The target was a stress-response A/B barrel domain-containing protein from Rubrobacteraceae, and the binder was a nanobody. Every structure and binding effect here was computed, not measured.

Target sequence: MVDHLVLFTVKGDARAEDVEDLLASLQGLKKEIPDVIDLSVGENFSERAQGYTHGLFARFRTVDDLRSYISHPEHLAVVEKLDALTTGRLVVDYDHEL

Starting nanobody, numbered sequentially rather than by an antibody scheme: QVQLVESGGGSVQAGGSLRLSCAASGSDLSPDIMGWFRQAPGKEREGVAALNLELGKAYYADSVKGRFTVSLDNAKNTVYLQMNSLKPEDTALYYCAAVEFDDSGKVKSGWKFYWGQGTQVTVSA

The site ran along the target's helical surface from Arg67 to Asp83 and on to a strand bearing Arg89. The binder's Ile33, Phe37, Trp111 and Phe113 gathered around target Leu76, while its Arg45 and Glu44 formed salt bridges with target Glu80 and Lys81.

In round 1, with isoleucine in place of Val99 and leucine in place of Phe101, predicted binding went up. Neither original CDR3 residue had made steady contact. Ile99 now reached target Leu76, Leu101 grazed target Ile70, and the binder's Trp111 gained a backbone hydrogen bond to Asp83. Extra hydrophobic coverage of Leu76 may have helped, though the substitutions were not tested separately. Both were kept.

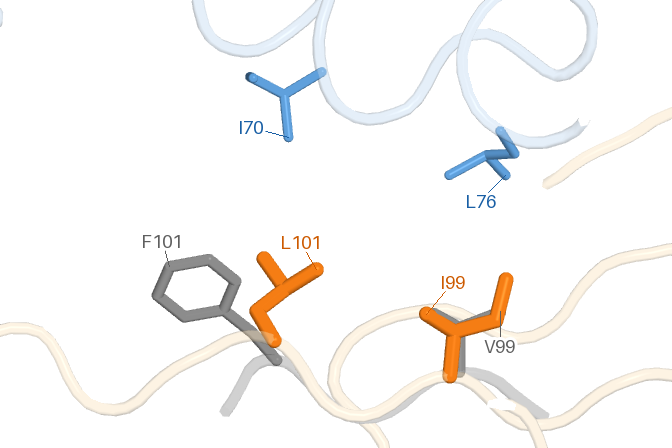
Isoleucine at 99 and leucine at 101 with target Ile70 and Leu76; old side chains are gray, new ones orange and target residues blue. Only one of the repeated predictions is pictured each time, with dashes for its possible hydrogen bonds; the text follows the consensus of the predictions, so the two can differ.

After round 2 put valine in place of Trp111, the modelled interface was plausibly as stable as before. Tryptophan had lain against target Ile70, His75, Leu76 and Val79, whereas valine met only Val79 and lost the backbone bond to Asp83. The contacts did not explain why this cost so little. Trp111 stayed.

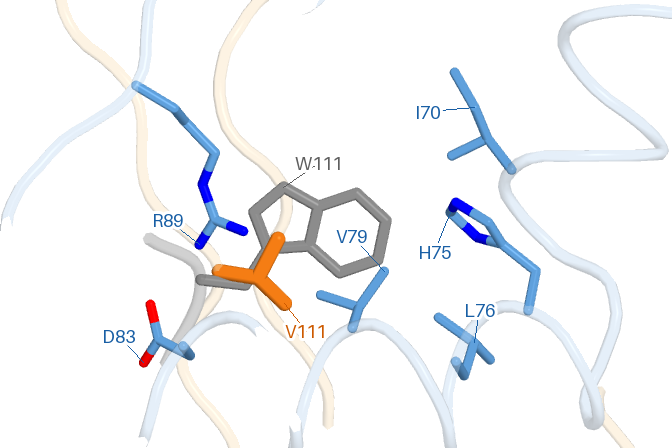
Valine in place of Trp111, with target Ile70, His75, Leu76 and Val79.

Round 3 set isoleucine in place of Ala50 and asparagine in place of Trp111 against the best design so far, which held a large predicted advantage. The variant could not be placed reliably on the target. Ala50, in CDR2, had sat at the edge of contact with target Ser71, Pro73 and Leu76. Crowding there, or a polar amide in tryptophan's hydrophobic patch, could have been responsible.

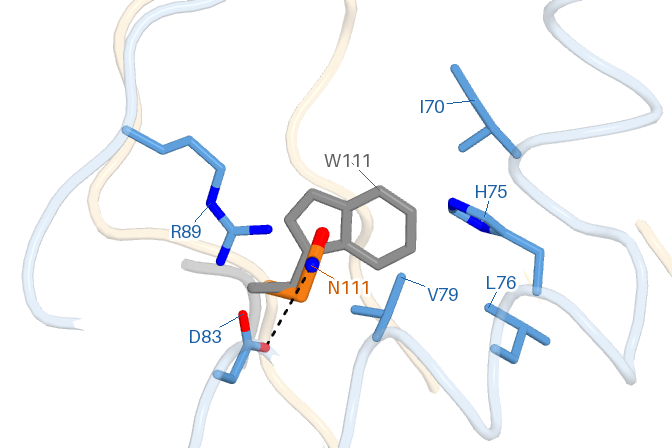
Asparagine in place of Trp111, with target Ile70, His75, Leu76 and Val79.

With threonine in place of Lys108 and leucine in place of Gly110 in round 4, computed binding rose. Both old residues had only brushed the target. Thr108 formed a backbone-to-backbone hydrogen bond with target Arg89, and Leu110 settled against Asp83, Thr87 and Gly88. Between them, the binder's Ser109 gained packing and a hydrogen bond with Arg89. The pair seemed to seat CDR3 more closely along the strand and was carried forward.

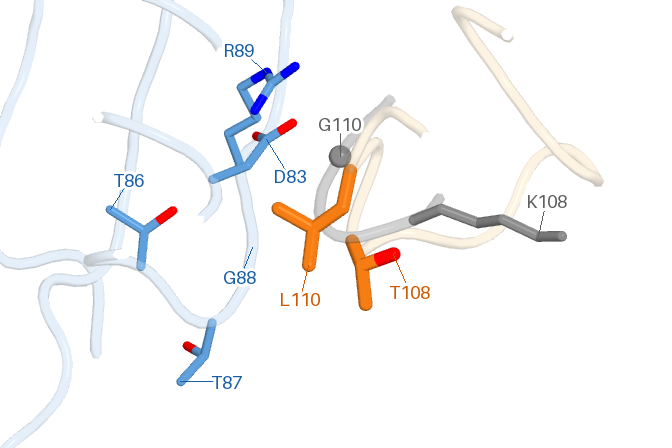
Threonine at 108 and leucine at 110, with target Asp83, Thr87, Gly88 and Arg89.

The modelled interface after round 5, serine in place of Leu55, was about as stable as before. This CDR2 leucine had rested on target Arg67, while serine made no lasting contact. That packing apparently contributed little, and Leu55 remained.

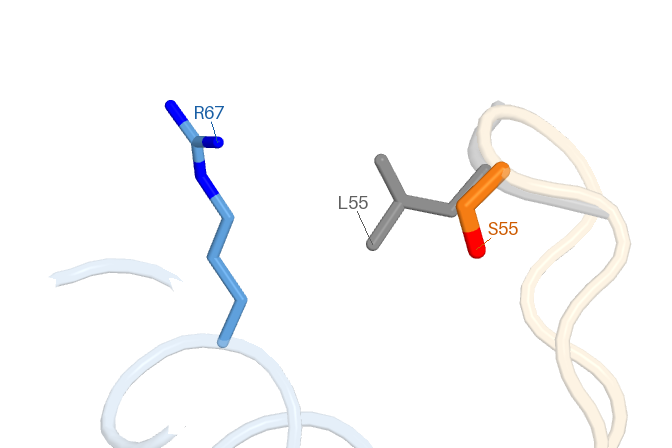
Serine in place of Leu55, with target Arg67.

Round 6 compared leucine in place of Ile99 and glutamate in place of Thr108 with the best design so far, and predicted binding strongly favored the existing design. Leu99 still touched target Leu76, but Glu108 lay against Gly88 without the backbone bond to Arg89. The binder's Ser109 lost its newer Arg89 contacts, and Trp111 left Leu76. This suggested a shifted CDR3, without showing which substitution moved it.

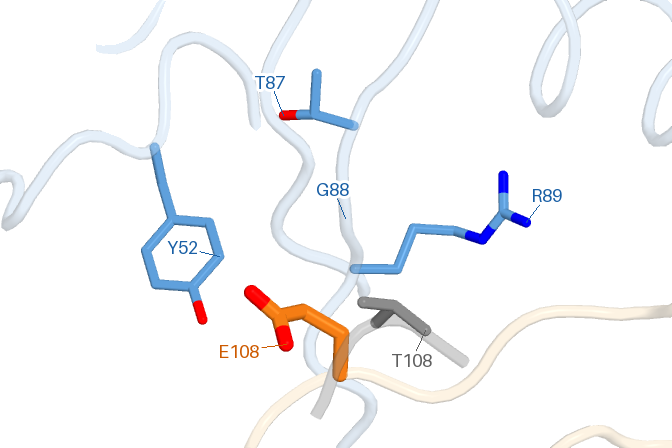
Glutamate in place of Thr108, with target Thr87, Gly88 and Arg89.

When round 7 put lysine in place of Leu55 and histidine in place of Tyr59, predicted binding went down. Lys55 traded packing against target Arg67 for a positive charge near it. His59 kept tyrosine's contacts with target Ser68 and Ser71 and added His72. Either the lysine's placement or the smaller, more polar ring could have mattered, and both were dropped.

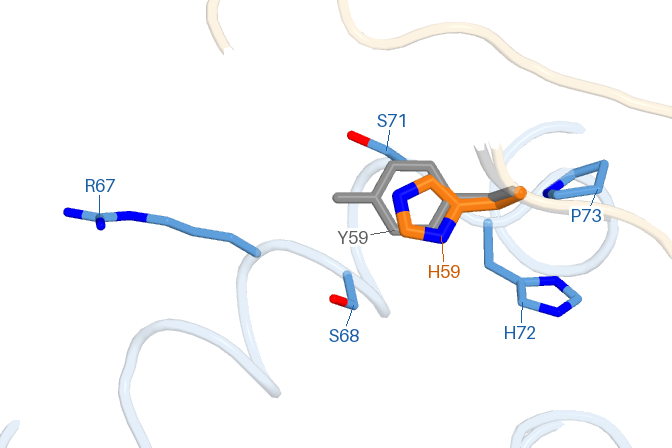
Histidine in place of Tyr59, with target Ser68, Ser71 and His72.

Following aspartate in place of Thr108 and phenylalanine in place of Leu110 in round 8, the computed interface was plausibly just as stable. Asp108 made no steady contact, and Ser109 again lost its newer Arg89 contacts. Phe110 covered the same target residues as leucine plus Thr86, perhaps offsetting those losses. Neither was kept.

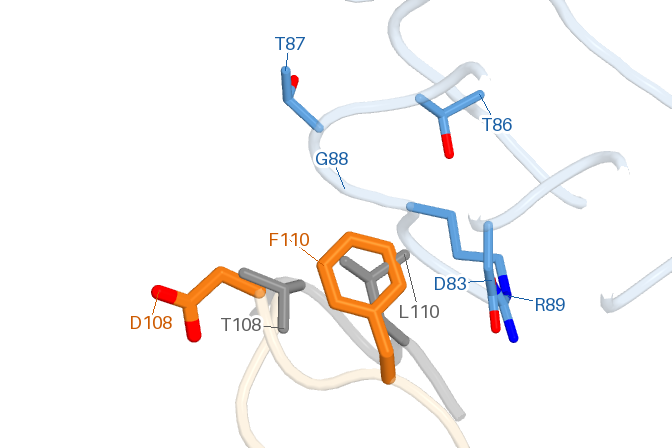
Aspartate at 108 and phenylalanine at 110, with target Asp83 and Thr86 through Arg89.

In round 9, leucine in place of Thr108 and arginine in place of Leu110 tied with the best design so far in predicted binding. Leu108 exchanged the backbone bond for packing against target Tyr52, Gly88, Arg89 and Leu90, while Ser109 paired its backbone with that of Arg89. Arg110 hydrogen-bonded to the backbone of target Asp83 and Thr86 but came near the like charge of Lys11. Gains and losses may have cancelled, and the design was left unchanged.

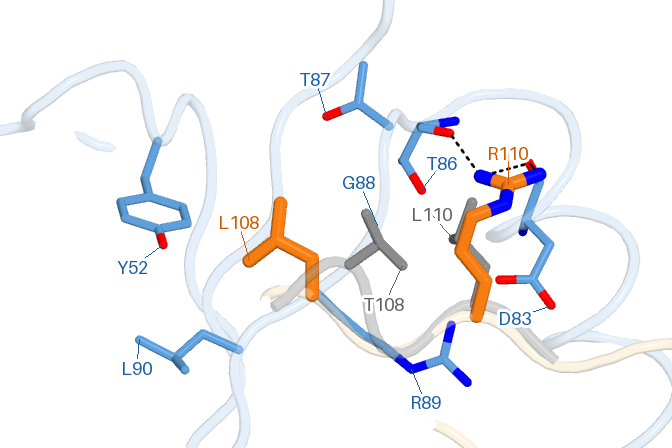
Leucine at 108 and arginine at 110, with target Tyr52, Asp83 and Thr86 through Leu90.

With arginine in place of Leu110 and tyrosine in place of Phe113 in round 10, expected binding stayed put. Arg110 again bonded to the backbone of Asp83 and Thr86. Phe113 had leaned on target Val79 and Glu80; tyrosine leaned on Leu76 and Glu80 and hydrogen-bonded to their backbone. New polar bonds must repay the cost of displacing water, which may explain the lack of gain. Neither substitution was adopted.

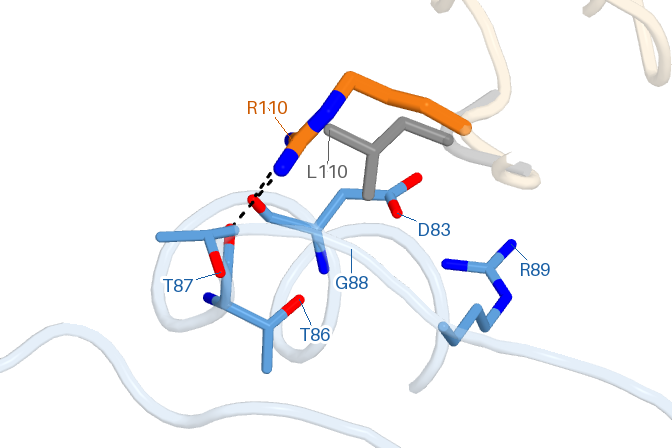
Arginine in place of Leu110, with target Asp83, Thr86 and Gly88.

After round 11 introduced arginine in place of Ala50 and tyrosine in place of Phe113, the predicted interface was far less stable. No dependable binding arrangement emerged. Since Tyr113 had been tolerated in round 10, Arg50 was the likelier cause. Together with round 3, this suggested little room for a larger side chain facing target Ser71, Pro73 and Leu76.

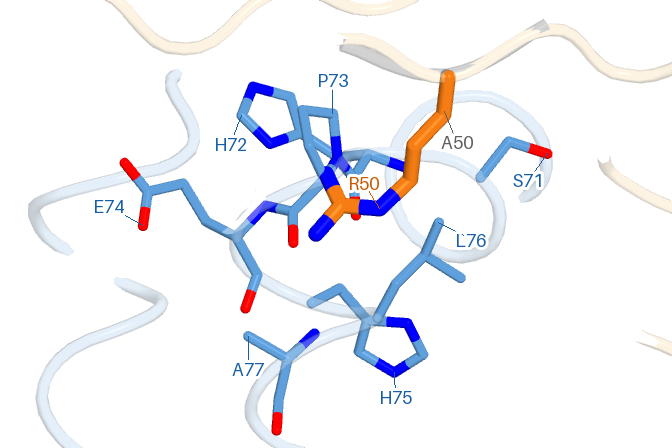
Arginine in place of Ala50, laid onto the earlier design's pose, with target Ser71 through Ala77.

Round 12 matched arginine in place of Leu55 and threonine in place of Ser109 against the best design so far, and predicted binding was level. Arg55 kept the packing against target Arg67 and added a salt bridge to Asp64, so a positive charge here was not necessarily harmful. Thr109 lost serine's hydrogen bonds to Arg89 and only skimmed the strand, possibly cancelling any benefit. Both were set aside.

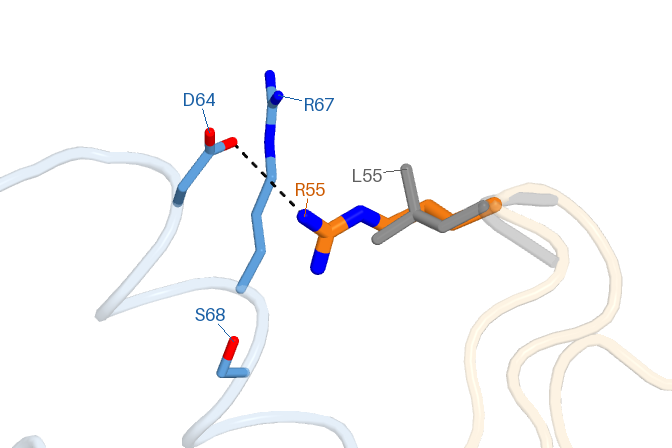
Arginine in place of Leu55, with target Asp64, Arg67 and Ser68.

With leucine in place of Ile99 alone in round 13, computed binding fell sharply. Either side chain touched target Leu76, but with leucine the binder's Trp111 lost its bond to Asp83 and Ser109 lost contacts with Arg89. Isoleucine branches closer to the backbone, and that shape may have braced CDR3. This substitution could by itself account for the drop in round 6.

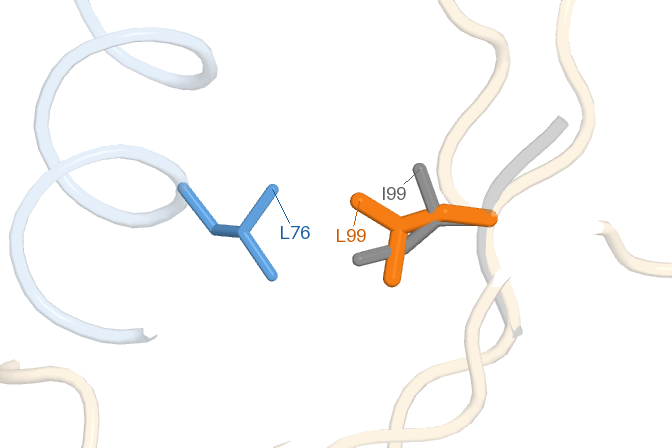
Leucine in place of Ile99, with target Leu76.

The modelled interface with histidine in place of Leu110, in round 14, was plausibly as stable as before. Histidine kept the contact with target Asp83 and swapped packing against Thr87 and Gly88 for a hydrogen bond to the Thr86 backbone. The position appeared to accept varied sizeable side chains, and Leu110 stayed.

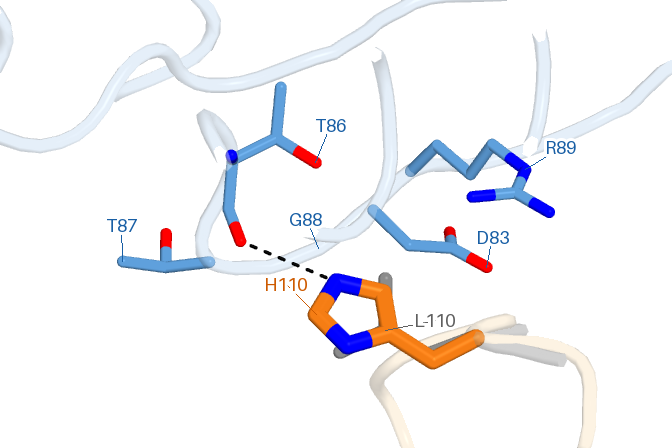
Histidine in place of Leu110, with target Asp83 and Thr86 through Gly88.

Round 15 weighed glycine in place of Ser109 against the best design so far, and the predicted advantage went to the variant. Glycine retained the backbone hydrogen bond to target Arg89 while giving up serine's side-chain bond and packing. The contacts did not explain the gain, although glycine's backbone freedom might have eased strain in the loop. Gly109 was carried forward.

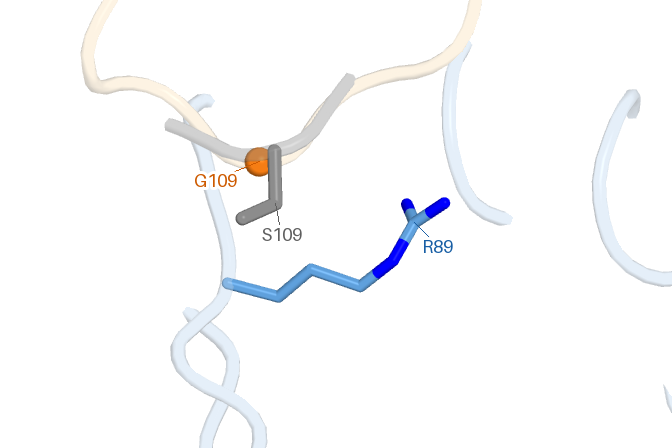
Glycine in place of Ser109, with target Arg89.

With tyrosine in place of the binder's Asn52 in round 16, predicted binding decreased. The CDR2 asparagine had hydrogen-bonded to target Ser71, which tyrosine scarcely reached. A compact amide seemed better suited to that serine's hydroxyl than a bulky ring, so Asn52 remained.

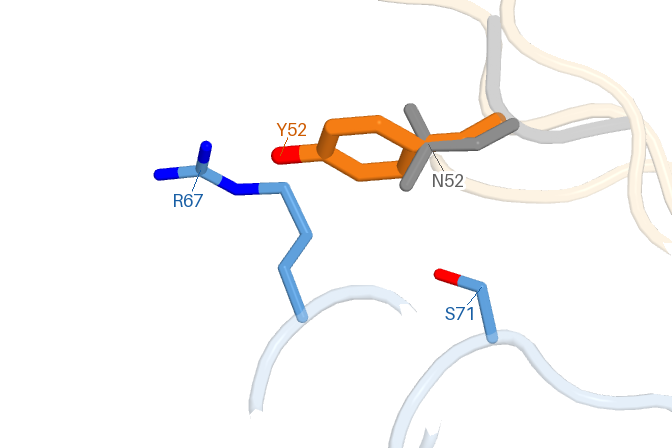
Tyrosine in place of Asn52, with target Arg67 and Ser71.

After serine in place of Thr108 and leucine in place of Phe113 in round 17, the computed interface was much less stable. Ser108 lost the backbone bond to target Arg89 and merely grazed Val91 and Asp93, while Leu113 kept Glu80 but lost Val79. The binder's Ile99 also parted from Leu76, and Leu110 and Trp111 lost contacts with Asp83. CDR3 appeared to loosen broadly, though neither substitution could be singled out.

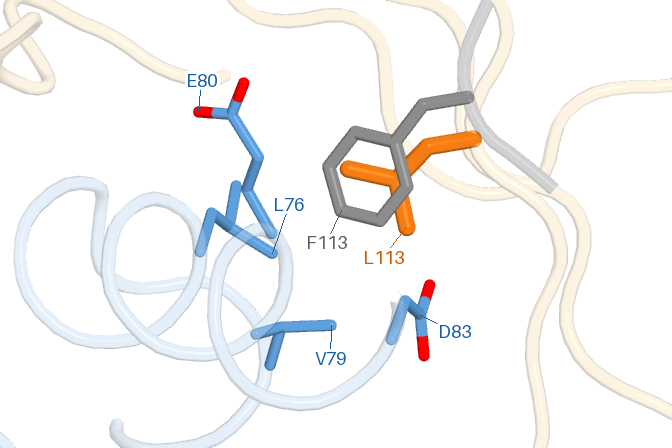
Leucine in place of Phe113, with target Leu76, Val79, Glu80 and Asp83.

The best design overall came from round 15 and carried Ile99, Leu101, Thr108, Gly109 and Leu110. It was predicted to bind far better than the starting nanobody, with a confidently modelled interface.

Final sequence: QVQLVESGGGSVQAGGSLRLSCAASGSDLSPDIMGWFRQAPGKEREGVAALNLELGKAYYADSVKGRFTVSLDNAKNTVYLQMNSLKPEDTALYYCAAIELDDSGKVTGLWKFYWGQGTQVTVSA

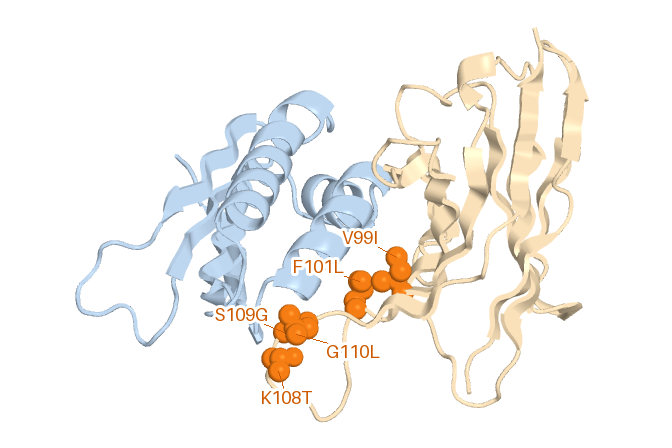
The whole final complex, with the target pale blue, the binder pale orange and side chains that differ from the start as orange spheres.

For this target, the predictions favored hydrophobic coverage of Leu76 and Val79 joined to backbone hydrogen bonding with Arg89. On the binder, that meant isoleucine at 99, threonine at 108, glycine at 109 and a sizeable residue at 110 against target Asp83. An aromatic ring at 113 and a nonpolar residue at 111 appeared suitable, though valine served about as well as tryptophan. Asparagine at 52 suited target Ser71, while position 55 was fairly permissive. The binder's Ile33, Phe37, Glu44, Arg45, Tyr60 and Trp115 kept their contacts but were never varied.

The clearest substitutions to avoid were leucine at 99 and tyrosine at 52. Paired substitutions also argued, less directly, against enlarging Ala50, combining Lys55 with His59, and shrinking positions 108 and 113 together.